Q: What surface of the target does this nanobody cover?

A: It covers a largely hydrophobic patch of helix and loop, edged with charged residues, on a DUF1353 domain-containing protein from Pirellulaceae. All structures and binding changes here are computed predictions, not observations.

Q: Here are the sequences, each numbered sequentially, without antibody numbering.

Target: MYRKRLYQLATLLVANISALGCTPDSLPPVPNTGIGQFEGTVVAQWSDNGREMILQQPISFVDSANKRWDAPAGSVVDGASIPSVFWSAIGGPFEGKYRNASVVHDVYCEEMTEPWENVHQMFYEACRSGGVAEAQSKIMYYAVYHFGPRWQMVSEADAPAIDQQAGVSVRRDRQGRHMARYQPVPPTVEEVEQIAEFVSDEAPTADQMRQMDREQLHRRPRRSDVTRSPAEYGQQGQPQQLERRTGRNLQRNMPQR

Starting binder: EVQLLESGGGEVQPGGSLRLSCAASGFTFDNHPLSWYRQAPGKQREWVSTIYILGPTEYAESVKGRFTISRDNAKNTLYLQMSSLRAEDTAVYYCAAHDILDPHVYVSSEENVKYWGQGTLVTVKP

The starting binder is our first reference. Assume isoleucine in place of Leu54 and alanine in place of Pro56, both in CDR2. Is binding predicted to drop?

A: Yes, sharply. Leu54 nestles among the target's Ala89, Ile90, Val192, Glu193 and Ala196, with a backbone hydrogen bond to Ala89, while Pro56 rests on Ile90. The variant has no reliable pose, so contacts cannot show which substitution is responsible.

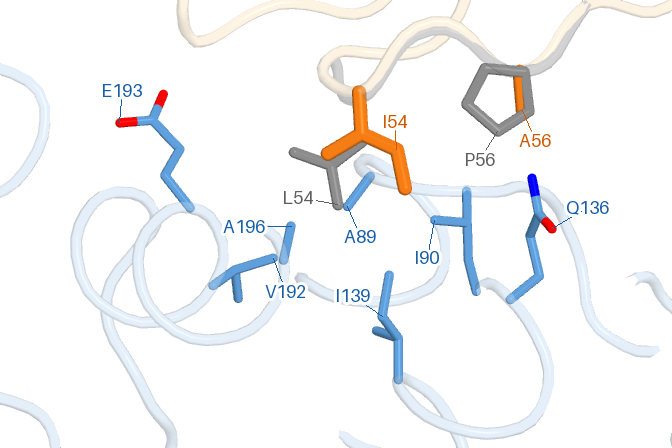
Isoleucine in place of Leu54 and alanine in place of Pro56, overlaid on the reference pose near target Ala89 and Ile90, with old side chains gray, new ones orange and target residues blue. Throughout, dashed lines are the polar contacts of just the one model drawn; a bond that most other predictions lack is treated as absent in the text.

Q: Identify the impact of asparagine in place of Asp102 and proline in place of Tyr106, in CDR3.

A: Predicted binding strength is about the same, and the reference stays. Neither residue at binder position 102 makes a steady contact. Tyr106 lies against target Trp46, Phe94 and Glu95, whereas proline only grazes Glu95. The binder shifts and its Leu101 settles against target Ser88, perhaps compensating.

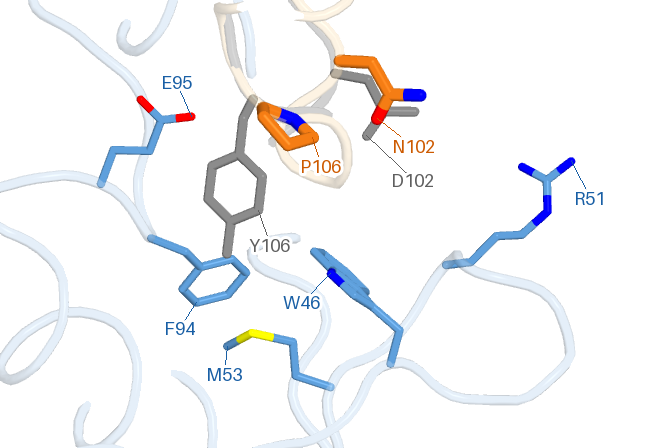
Asparagine in place of Asp102 and proline in place of Tyr106, with target Trp46, Phe94 and Glu95.

Q: Is complex formation favoured or disfavoured by tyrosine in place of Pro103 and phenylalanine in place of His104?

A: Favoured, as modelled, so this becomes the reference. Tyrosine keeps proline's contacts with target Trp87 and Pro93, adds Val77, Gly79 and Phe94, and hydrogen-bonds to target Ser102. Phenylalanine gives up histidine's hydrogen bonds to the target backbone at Arg51 and Asp78, but reaches Trp46 and Met53. Either CDR3 ring could help by burying more nonpolar surface.

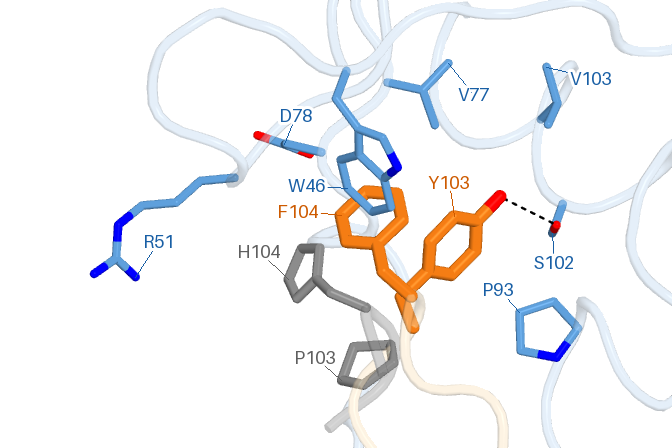
Tyrosine in place of Pro103 and phenylalanine in place of His104, with target Trp46, Asp78 and Pro93.

Q: Assume tyrosine in place of Leu54. Is binding predicted to drop?

A: Yes, steeply, leaving no dependable pose. The hollow between target Ile90 and Val192 probably suits leucine better than a long, rigid ring with a polar tip.

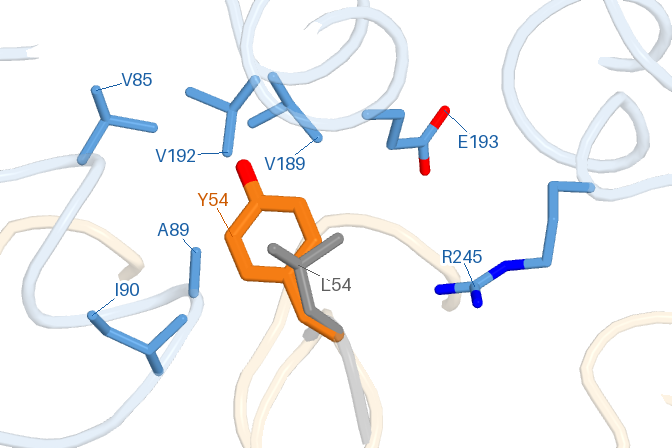
Tyrosine in place of Leu54, overlaid on the reference pose near target Ile90 and Val192.

Q: What is the impact of glutamine in place of Tyr52 and aspartate in place of Leu54?

A: Predicted binding strength decreases greatly, and the binder cannot be placed with confidence. In CDR2, Tyr52 covers target Ser88, Ile90 and Gly91. Glutamine lacks its flat face, and aspartate would bring negative charge into nonpolar surroundings near target Glu193. Either could hurt.

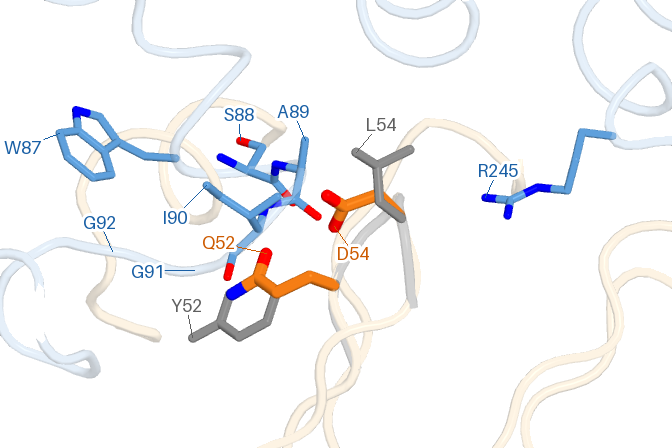
Glutamine in place of Tyr52 and aspartate in place of Leu54, overlaid on the reference pose near target Ser88 to Gly91.

Q: Is the complex favoured or disfavoured by arginine in place of Asp30, in CDR1, and proline in place of Tyr103?

A: Favoured in the prediction, and both enter the reference. Asp30 has no steady partner, whereas arginine forms a salt bridge with target Glu193. Proline loses tyrosine's hydrogen bond but still meets target Trp87, Pro93 and Phe94. The pose shifts, bringing binder Ile53 against target Val189 and binder Leu54 against target Tyr233. The charge pair is a plausible cause, though this trial does not isolate it.

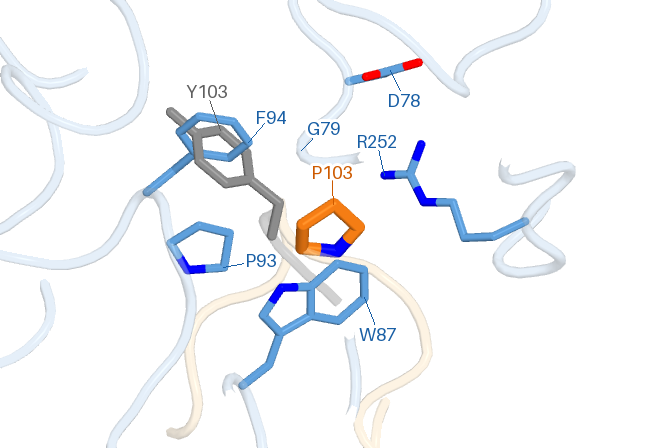
Proline in place of Tyr103, with the old binder overlaid on the new pose near target Trp87, Pro93 and Phe94.

Q: Assume leucine in place of Asn31 and asparagine in place of Asp102. Is binding predicted to drop?

A: Yes, by a large margin. Leucine keeps Asn31's contact with target Val189. In this reference, however, Asp102 forms a salt bridge with target Arg252, while neutral asparagine merely brushes target Gly50 and Arg51. Having a bridge to lose may explain the contrast with the earlier asparagine trial, but leucine and a shifted pose could also contribute.

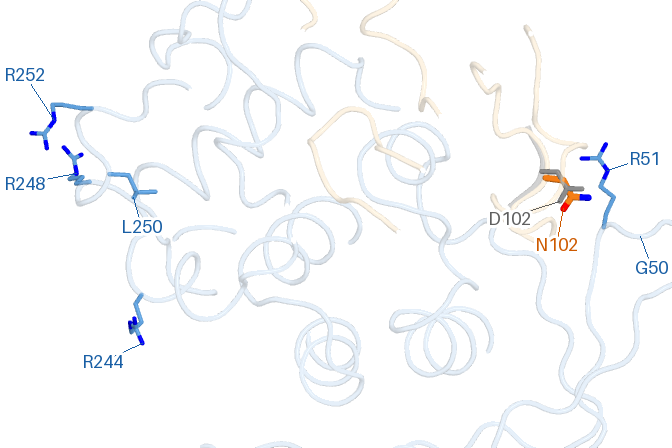
Asparagine in place of Asp102, with target Gly50, Arg51 and Arg252.

Q: Identify the impact of phenylalanine in place of Leu54.

A: Computed binding strength falls sharply, with no trustworthy pose. Leucine's neighbours here include target Ile90, Ile139, Val192 and Tyr233. Since phenylalanine fares poorly like tyrosine, ring size or shape is a likelier problem than the hydroxyl.

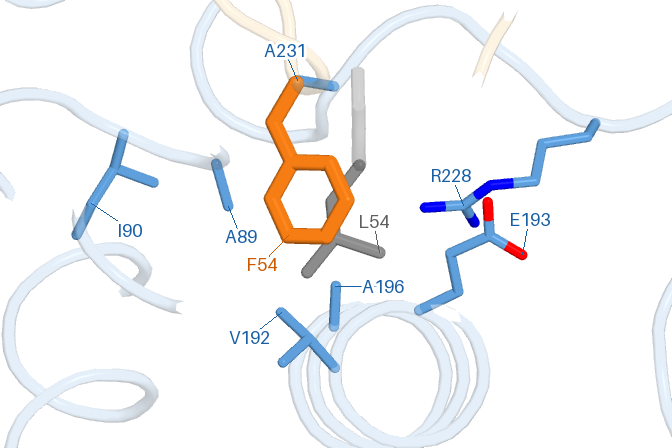
Phenylalanine in place of Leu54, with target Ile90, Val192 and Ala196.

Q: Is association favoured or disfavoured by phenylalanine in place of Tyr52 and asparagine in place of Pro56?

A: Disfavoured, as computed. In this reference Tyr52 hydrogen-bonds to target Glu95. Phenylalanine has no hydroxyl for that and also loses target Ser88. Asparagine retains proline's contact with target Ile90 and adds a hydrogen bond to its backbone, so a new bond does not guarantee a net gain.

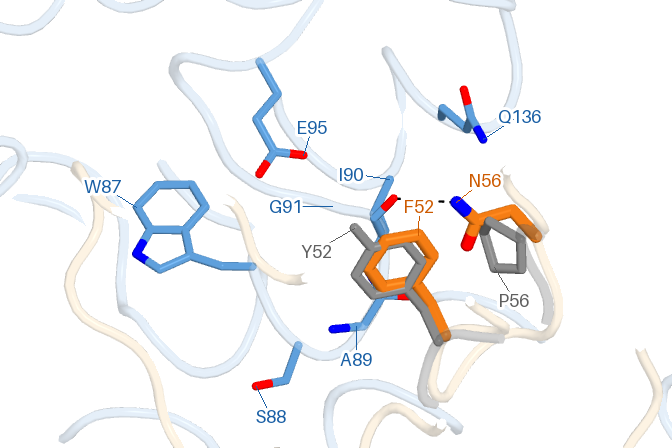
Phenylalanine in place of Tyr52 and asparagine in place of Pro56, with target Ile90 and Glu95.

Q: Assume leucine in place of Thr57, in CDR2, and lysine in place of Pro103. Is binding predicted to drop?

A: Yes, it is predicted to drop. Leucine loses threonine's contact with target Pro230. Lysine only skims target Arg51 and Trp87, where proline sits against Trp87, Pro93 and Phe94. A flexible positive side chain near an arginine seems a poor exchange, though either loss could matter.

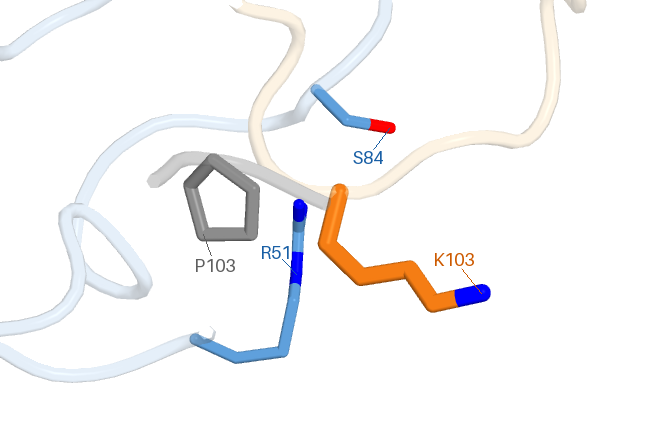
Lysine in place of Pro103, with the old binder overlaid on the new pose near target Arg51 and Ser84.

Q: What is the impact of asparagine in place of Tyr52 and leucine in place of Ile100?

A: Modelled binding strength decreases greatly, and the pose becomes uncertain. Asparagine is probably too small to span target Ser88 to Gly91 as tyrosine does. Leucine's different branching might also disturb CDR3, where Ile100 leans on target Trp87.

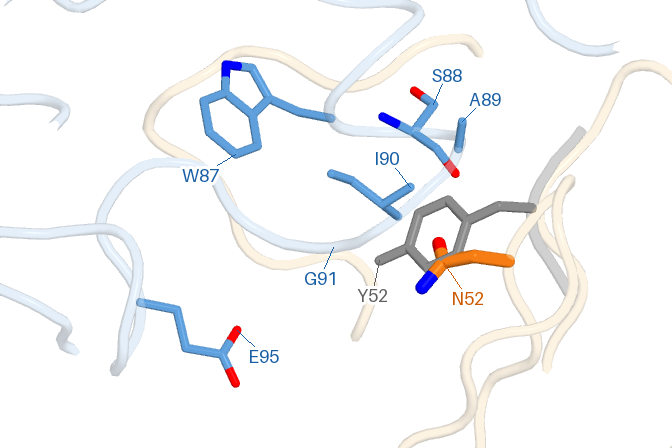
Asparagine in place of Tyr52, with target Ser88 to Gly91 and Glu95.

Q: Is complex formation favoured or disfavoured by phenylalanine in place of Tyr52 and isoleucine in place of Glu111?

A: Disfavoured, by prediction. The ring keeps its packing but again lacks the bond to target Glu95. In CDR3, Glu111 hardly reaches target Met1, and isoleucine has no steady partner. Both Phe52 variants point to a useful hydroxyl, although each carries another substitution.

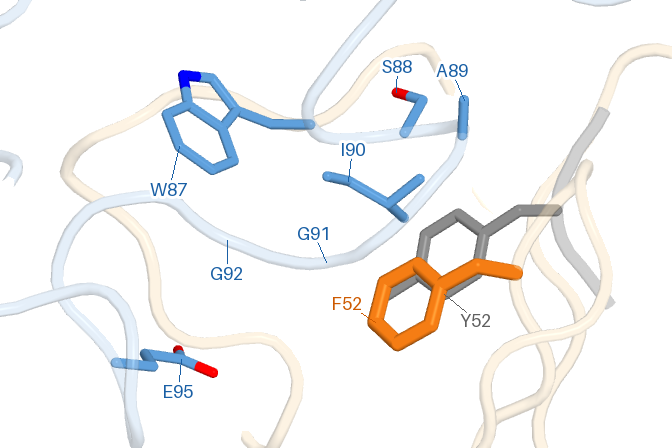
Phenylalanine in place of Tyr52, with target Ser88, Ile90 and Glu95.

Q: Assume isoleucine in place of Val107, in CDR3. Is binding predicted to drop?

A: No, it is predicted to rise, making this the reference. The backbone hydrogen bond to target Glu95 remains, and the larger side chain now also rests against that residue. Binder Phe104 gains target Val77, and binder Tyr106 hydrogen-bonds to target Arg99. One extra carbon appears to seat the loop more snugly.

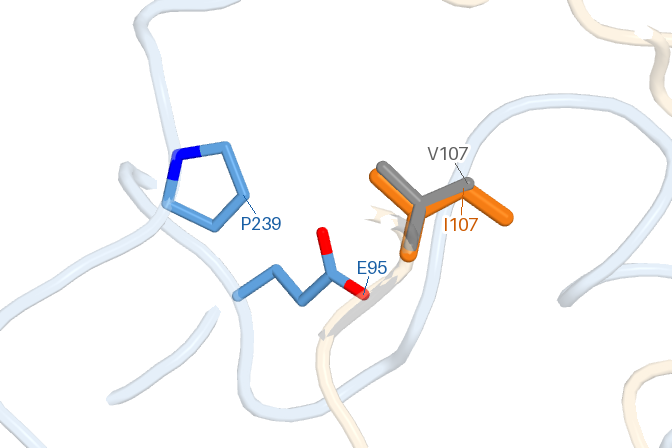
Isoleucine in place of Val107, with target Glu95 and Pro239.

Q: Identify the impact of asparagine in place of Ile107 and isoleucine in place of Ser108.

A: Predicted binding strength decreases greatly. Asparagine still touches target Glu95, but the backbone hydrogen bond disappears. Binder position 108 trades a glancing contact with target Pro239 for one with Glu95. Binder Pro103 also leaves target Phe94, suggesting a displaced loop, despite a new salt bridge from binder Asp102 to target Arg51.

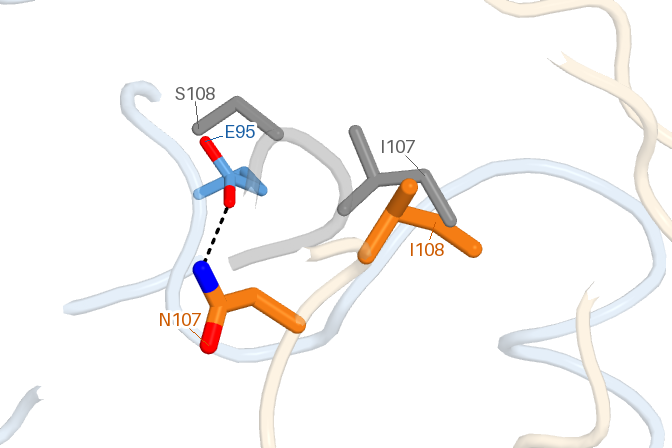
Asparagine in place of Ile107 and isoleucine in place of Ser108, with the old binder overlaid on the new pose near target Glu95.

Q: Which design ranks highest overall?

A: The one carrying Arg30, Phe104 and Ile107, with Pro103 as at the start. It is predicted to bind far better than the starting binder, with a confidently modelled interface.

Its sequence: EVQLLESGGGEVQPGGSLRLSCAASGFTFRNHPLSWYRQAPGKQREWVSTIYILGPTEYAESVKGRFTISRDNAKNTLYLQMSSLRAEDTAVYYCAAHDILDPFVYISSEENVKYWGQGTLVTVKP

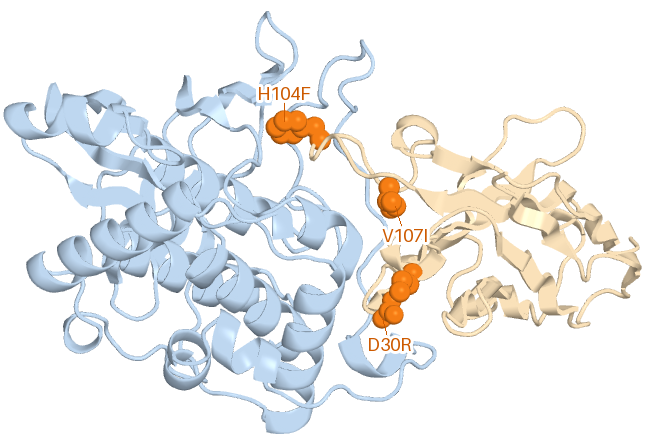
The whole final complex, with the target pale blue, the binder pale orange and side chains differing from the start as orange spheres.

Q: What does this target want from a binder?

A: The predictions favour a CDR2 whose backbone, at Ile53 and Leu54, hydrogen-bonds to the target's Ser88 and Ala89 stretch, with leucine in the neighbouring hollow and Tyr52 alongside. In CDR3 they favour a ring at 103 against target Trp87 and Pro93, Phe104 against target Trp46 and Met53, and Ile107 with its backbone bonded to target Glu95. In CDR1, Arg30 pairs with target Glu193 and Asp225. Of the gains, only Ile107's is isolated.

They argue most directly against aromatic rings at binder position 54. Less certainly, because the substitutions come in pairs, they disfavour isoleucine or aspartate there, replacing Tyr52, lysine at 103 and asparagine at 107.